The target was a Cupin 2 conserved barrel domain-containing protein.

Target sequence: MENGEKRFRQICLKDKTAYIRAEGGNVGYWQNSHYHKSIREVYIVQKGMILLAQYIEGNTKINRVEKGKIFNVEPNVPHNVYMYPNTVLHTVKYGEVEEYDWQEFKELDNILKNKTMEELKKYIQ

Starting minibinder sequence: EYKIEGADAEVEYFETEDSVEFKYKFKDDDGDTTVTLKKKSKKSNTLEIIIEDDDMKLTKTVNLN

Predicted complex (target, then binder):
Amino acid sequence: MENGEKRFRQICLKDKTAYIRAEGGNVGYWQNSHYHKSIREVYIVQKGMILLAQYIEGNTKINRVEKGKIFNVEPNVPHNVYMYPNTVLHTVKYGEVEEYDWQEFKELDNILKNKTMEELKKYIQ
Amino acid sequence: EYKIEGADAEVEYFETEDSVEFKYKFKDDDGDTTVTLKKKSKKSNTLEIIIEDDDMKLTKTVNLN
Repeated sequence: MENGEKRFRQICLKDKTAYIRAEGGNVGYWQNSHYHKSIREVYIVQKGMILLAQYIEGNTKINRVEKGKIFNVEPNVPHNVYMYPNTVLHTVKYGEVEEYDWQEFKELDNILKNKTMEELKKYIQ
Repeated sequence: EYKIEGADAEVEYFETEDSVEFKYKFKDDDGDTTVTLKKKSKKSNTLEIIIEDDDMKLTKTVNLN
């Protein structure tokens, strides 16, 4: 596979759920920062590792989520995912979908994507 | 009732009078992965998520409310 991410996605309208499997490539990368107004997310790491960044009360907080671990994200919390090389991540999104639920949050992208991994380490819990 | 993007999985849907289940099979280089999303009844507000490969089985239950 080239250095890009592969995704499988299914949305179930009846159950108001979405399932996503993301397979990372050979190079680590940040996805895109966003939040949901009503949707909850659960991230499950099957292989590899992610960094899960959240923007809470003006502060960036990063958690390392390793193979076999699970992390939940609440509505209205801007977040992003750093995919380490060779990571397989499963995400289930659930809840009532409202109009304009998905919201881009570029401020967090600007914070994360302008830093080296060494600089990011001080935000890791 | 559902929409799919990406064509790298076999998807099975099982519906009985009392339960609903999606099963996804991914062919990975180091073995197959099975993902199951299951409700114990059509009215259940709990969703069971099961991810299984040769090494492990990960289970998480979430409340859809």

All structures and effects on binding described here were computed, not measured.

## Variant 1: F26Y/T33H

In the starting binder, F26 lay against target F8, Y19 and R21, and T33 hydrogen-bonded to target Q46. With F26Y/T33H, predicted affinity fell sharply, leaving the starting design as the current lead. H33 kept its bond, but Y26 left target F8 and Y19 to hydrogen-bond with Q46 and H90. Binder D28 and D53 lost their links to target R21 and Q46, respectively. The added hydroxyl may have drawn the ring out of a favorable aromatic site.

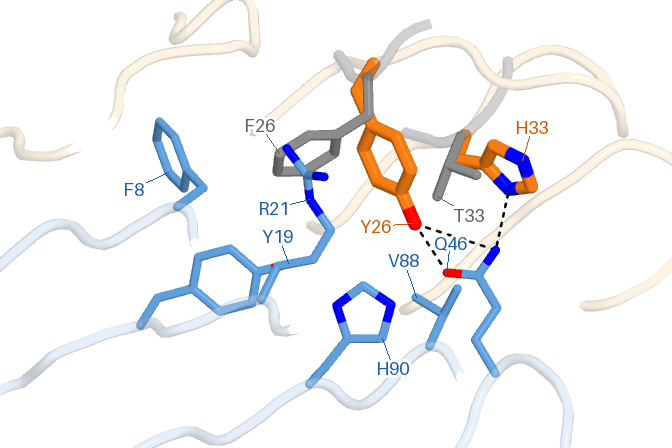
F26Y/T33H near target F8, Y19, R21, Q46 and H90, with old side chains gray, new ones orange and target residues blue. Here and below, any dashes link polar atoms that lie close in one sampled model; the discussion ignores those that don't recur across predictions.

## Variant 2: E15D/V62I/L64Y

Binder E15 grazed target K14, while V62 and L64 rested on target Y94. E15D/V62I/L64Y left predicted affinity about level and was not kept. D15 made no lasting contact, and I62 and Y64 stayed on Y94. Y64 also touched target K16 and hydrogen-bonded to T17 and the target's D15 backbone, additions that brought no evident net gain.

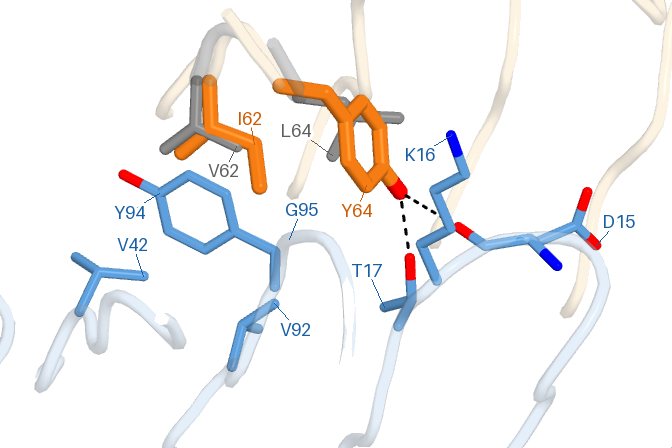
L64Y and V62I beside target D15, K16, T17 and Y94.

## Variant 3: E1A/V11I

Binder E1 paired its backbone with target L13 and touched K14, and binder V11 met target F8. Predicted binding was essentially unchanged by E1A/V11I, so the current lead stood. A1 gave up K14 but kept the backbone bond, which needs no particular side chain, and I11 still met F8. Those retained contacts probably mattered more than the lost one between binder Y2 and target Q10.

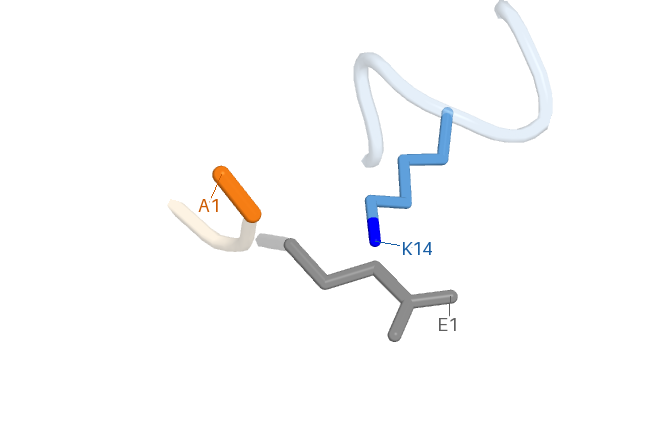
E1A beside target K14.

## Variant 4: A9L/Y24I/V62T

Binder A9 touched target F8, Y24 lay across target F8, Q10 and Y19 with a hydrogen bond to Q10, and V62 met target Y94. A9L/Y24I/V62T was predicted to impair binding and was dropped. L9 kept F8 and T62 hydrogen-bonded to Y94, but I24 lost Q10. The binder's first strand also lost its backbone bonds to target I11 and L13, a plausible cause that could not be traced to one swap.

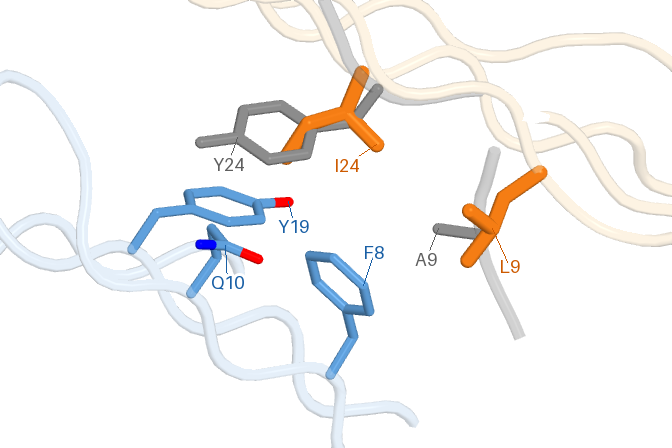
Y24I and A9L with target F8, Q10 and Y19.

## Variant 5: V35M/L58T

V35, on the binder's fourth strand, contacted target Y19, and L58, on the sixth, contacted target G68. V35M/L58T made little difference to predicted affinity and was not adopted. M35 held Y19 while binder L37 lost it, and T58 shifted to target I44 and I70. Packing seemed to have been redistributed at little cost.

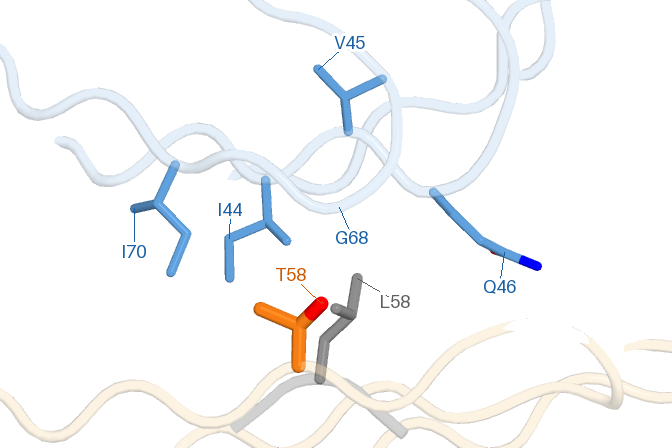
L58T near target I44, G68 and I70.

## Variant 6: E5L/M56P

The backbone of binder E5 paired with target R9, and binder M56 leaned on target K67. Predicted affinity fell with E5L/M56P, and the current lead stayed. L5 kept the pairing and packed against R9, but P56 had no stable contact. Binder E1 and K39 lost their bonds to target L13 and D15. Proline lacks a backbone NH and may have disturbed the sixth strand, though removing the acid beside R9 could also have hurt.

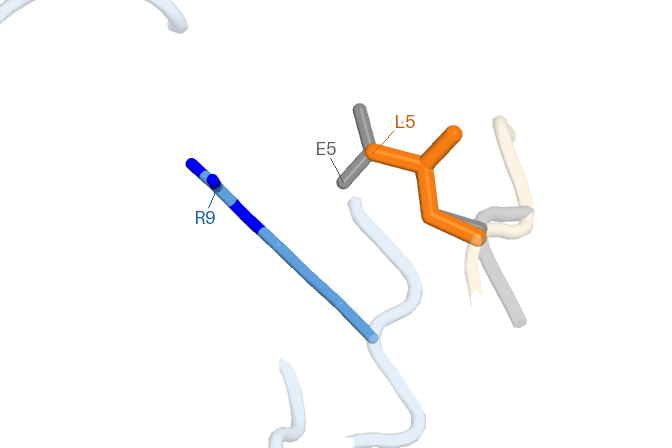
E5L beside target R9.

## Variant 7: G6N/D55E/V62A

In the binder's loops, G6 skimmed target R7 and F8, and D55 skimmed target K67; binder V62 sat against target Y94. G6N/D55E/V62A was predicted to impair binding and was set aside. Yet N6 hydrogen-bonded to the R7 backbone, E55 formed a salt bridge with K67, and A62 still touched Y94. These contacts did not explain the decline; losing glycine's flexibility or valine's bulk might have contributed.

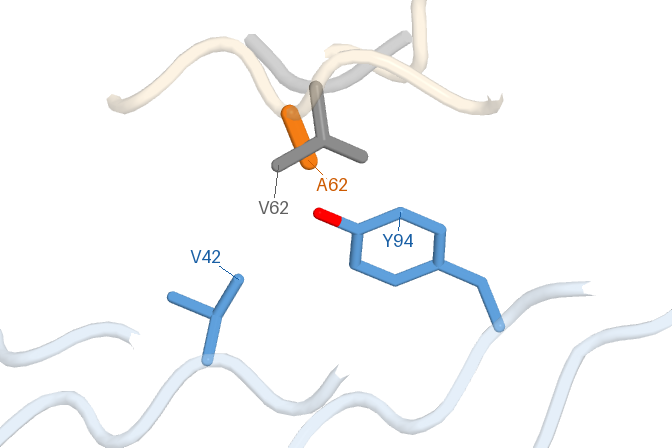
V62A with target V42 and Y94.

## Variant 8: E1D/E5Q/I51R

Binder E1 and E5 made backbone bonds to target L13 and R9, while binder I51 nestled among target I44, Q46 and H90. E1D/E5Q/I51R sent predicted affinity steeply down and was discarded. The binder could no longer be placed reliably on the target. The likeliest cause was I51R, which put a long, charged side chain into a site suited to nonpolar packing, although it was not tested alone.

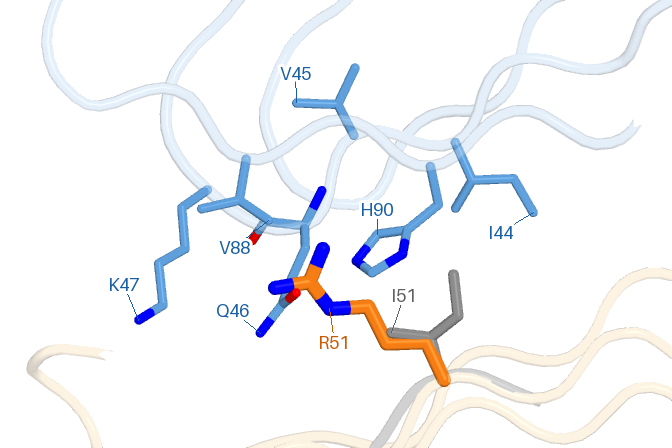
I51R, overlaid on the earlier design's pose, near target I44, Q46 and H90.

## Variant 9: T36V/D55E/L58S

Binder T36 had no lasting target contact, D55 only brushed target K67, and L58 touched target G68. Predicted affinity rose with T36V/D55E/L58S, which became the current lead. The longer E55 formed a salt bridge with K67, S58 made only glancing contacts, and V36 stayed off the interface. Binder E1 lost its backbone bond to target L13.

The bridge may have helped, but it had also appeared in variant 7. Valine's preference for strands or the smaller residue at 58 could have contributed too.

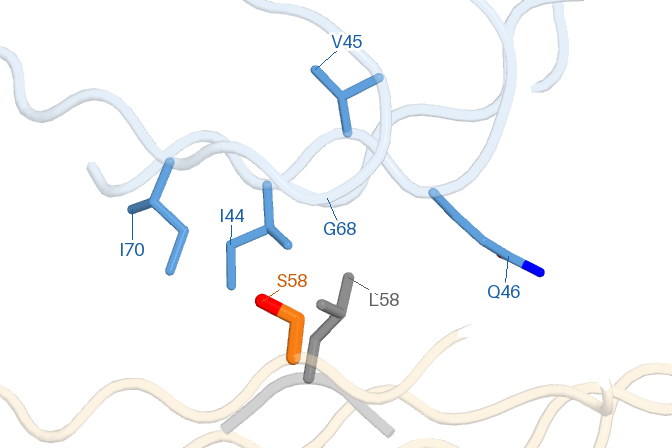
L58S near target I44, G68 and I70.

## Variant 10: Y2V/I49D/K60S

In the current lead, Y2 contacted target Q10 and C12, I49 covered target I44 and V92, and K60 lay along target I70. Y2V/I49D/K60S was predicted to impair binding severely and was not kept. No trustworthy bound arrangement emerged. Burying aspartate's charge against I44 and V92 was probably costly, and shortening the other side chains may have added to the damage.

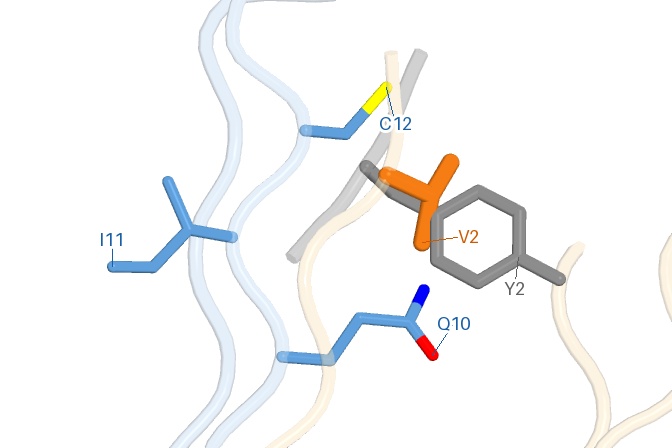
Y2V beside target Q10, I11 and C12.

## Variant 11: I4V/V35I

Binder I4 fitted against target F8 and Q10, and V35 against target Y19. Under I4V/V35I, predicted affinity fell sharply, so the current lead remained. Both positions kept their partners and I35 also reached target H90, but binder I49 lost target I44 and binder M56 lost target K67. Extra bulk at 35 may have displaced nearby packing, while V4 offered F8 less surface.

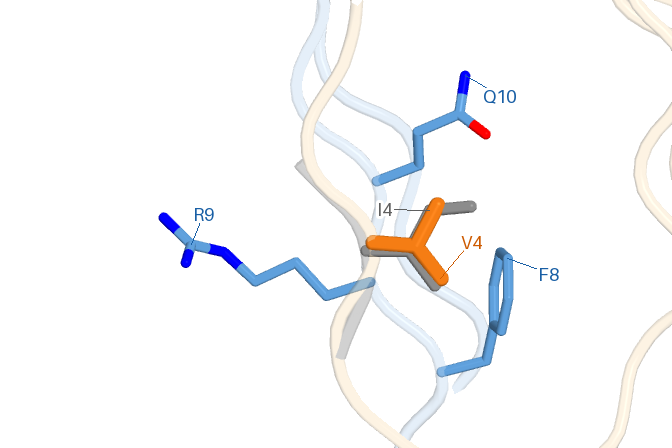
I4V with target F8, R9 and Q10.

## Variant 12: L47I/I49M

On the binder's fifth strand, L47 grazed target T17 and V92, and I49 sat on target I44 and V92. A large fall in predicted affinity ruled out L47I/I49M. I47 made no stable contact, and M49 kept I44 but traded V92 for target H90. Binder V35 lost target Y19, and binder K39 its salt bridge to target D15. Flexible methionine perhaps filled this patch less well than branched isoleucine.

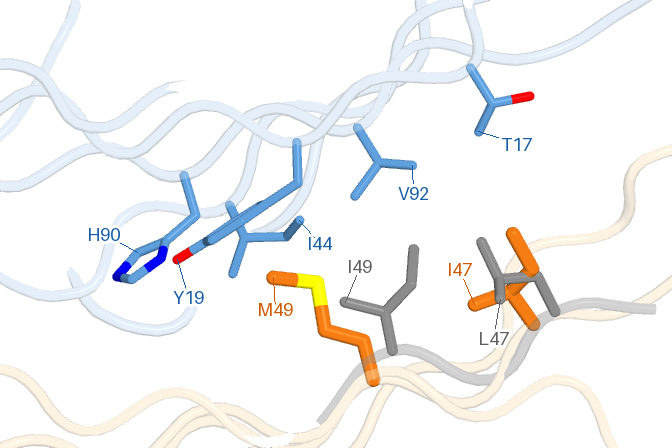
I49M and L47I among target T17, Y19, I44, H90 and V92.

## Variant 13: F26V/K39M

Binder F26 spanned target F8, Y19 and R21, and K39 formed a salt bridge with target D15. F26V/K39M was predicted to impair binding greatly and was dropped. V26 reached only R21, and M39 touched D15 without pairing with its charge. Binder I4 also lost target Q10, and binder V11 lost F8. Removing the ring and the charge probably both counted.

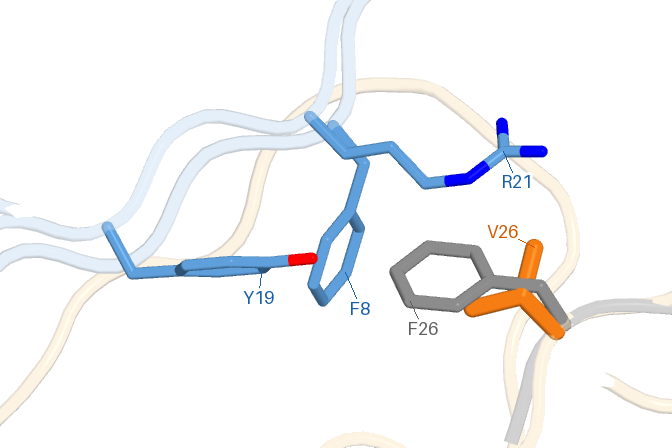
F26V with target F8, Y19 and R21.

## Variant 14: E5Y/F26V

Binder E5 was backbone-bonded to target R9, and F26 lay on target F8, Y19 and R21. Predicted affinity fell with E5Y/F26V, leaving the current lead in place. Y5 kept the bond and added packing against R9, but V26 again touched only R21. The repeated loss of F8 and Y19 suggested that valine was too small for this site.

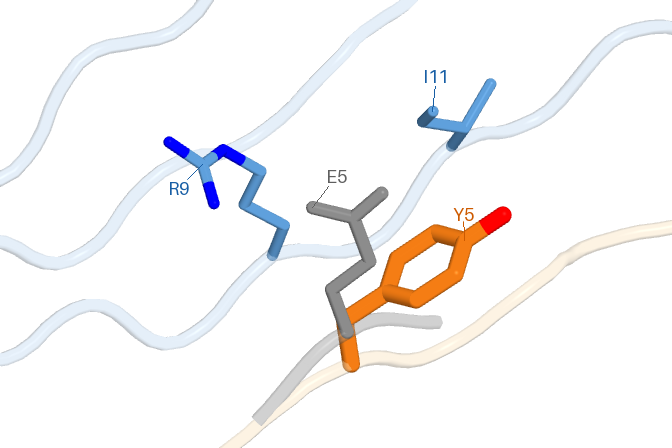
E5Y near target R9 and I11.

## Variant 15: E55N/M56L

Binder E55 paired with the charge of target K67, and M56 contacted target Q46 and K67. Predicted affinity held roughly steady with E55N/M56L, which was not carried forward. N55 only skimmed K67, and L56 settled against target Q46 and G68. The salt bridge thus appeared dispensable, unless leucine's packing made up for it.

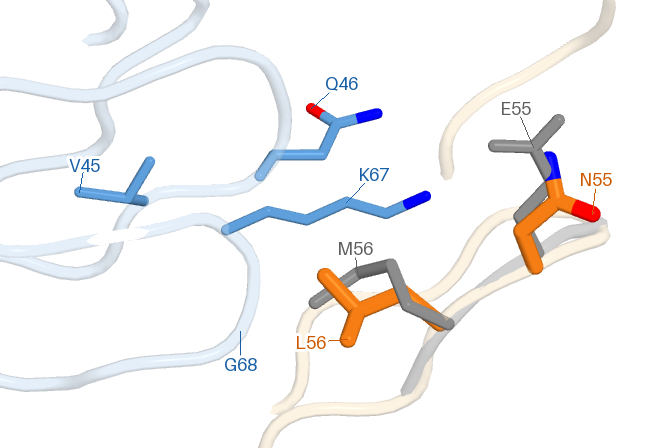
M56L and E55N near target Q46, K67 and G68.

## Variant 16: Y2W/E5K/V35I

Binder Y2 touched target Q10 and C12, E5 paired with the backbone of target R9, and V35 met target Y19. Y2W/E5K/V35I was predicted to impair binding and was set aside. W2 and K5 preserved those contacts. As in variant 11, I35 extended to target H90 while binder I49 lost target I44, again suggesting crowding. Lysine near the positive R9 may also have been unfavorable.

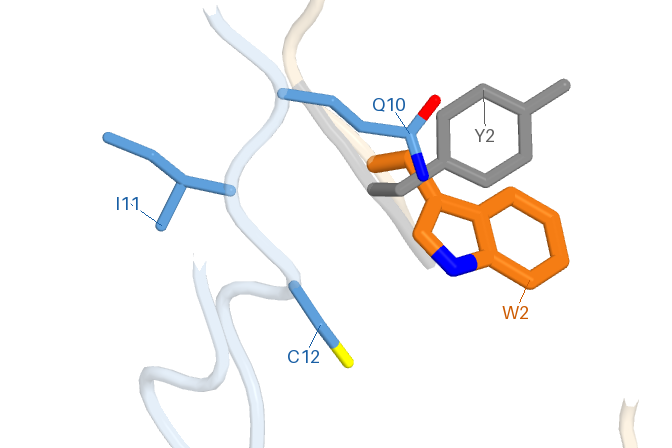
Y2W beside target Q10, I11 and C12.

## Variant 17: A9G/Y24I

Binder A9 rested on target F8, and Y24 covered target F8, Q10 and Y19, hydrogen-bonding to Q10. A9G/Y24I was predicted to improve binding and became the current lead. I24 kept the packing without the hydrogen bond, G9 barely reached F8, and binder D8 gained a salt bridge with target K6.

Y24I had accompanied a decline in variant 4, alongside A9L/V62T, so its effect probably depended on context. Glycine may have let the loop settle in a way that leucine did not.

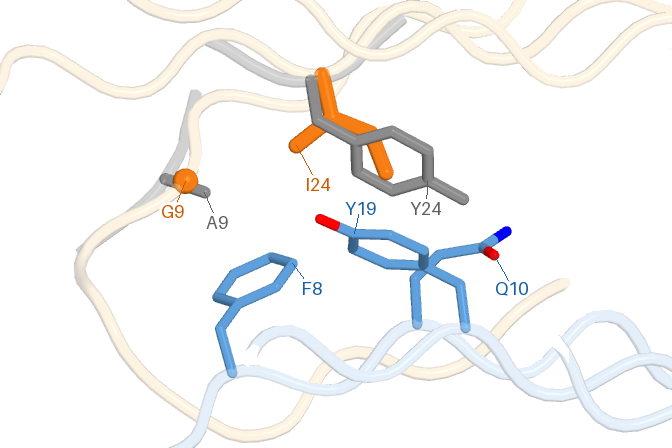
Y24I and A9G with target F8, Q10 and Y19.

## Final design

Variant 17 was the best overall. It carried A9G/Y24I/T36V/D55E/L58S, and its predicted affinity was far above that of the starting design.

Final sequence: EYKIEGADGEVEYFETEDSVEFKIKFKDDDGDTTVVLKKKSKKSNTLEIIIEDDEMKSTKTVNLN

Its confidently modelled interface included the backbone bond from binder E1 to target L13, a salt bridge from binder E5 to target R9, and a hydrogen bond from binder S58 to the backbone of target G68.

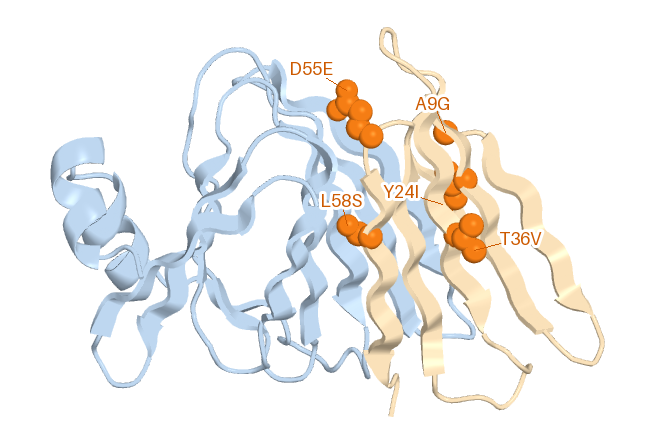
The final complex, with the target pale blue, the binder pale orange and side chains that differ from the start as orange spheres.

## What the predictions favored

The predictions favored a binder strand whose positions 1, 3 and 5 paired with the backbone of target L13, I11 and R9, next to a closely fitted nonpolar face. Binder I4, V11, I24, F26, V35 and L37 covered target F8 and Y19, with phenylalanine preferred at 26. Branched, nonpolar I49 and I51 covered target I44, H90 and V92, and hydrophobic residues at binder 62 and 64 met target Y94.

Around this core, binder acids at 5, 8, 28, 30 and 55 faced target R9, K6, R21, K47 and K67. Binder K39 paired with target D15, and binder T33 and D53 hydrogen-bonded to target Q46. Small residues at 9 and 58 accompanied the predicted gains, while positions 1, 11, 55 and 64 tolerated some change.

Because every variant combined swaps, the cautions remained inferences. The predictions argued against charge at binder 49 or 51, methionine at 49, tyrosine or valine at 26, isoleucine at 35, proline at 56, and alanine or threonine at 62. They favored preserving the strand pairing and the fit of the core over adding polar contacts at the rim.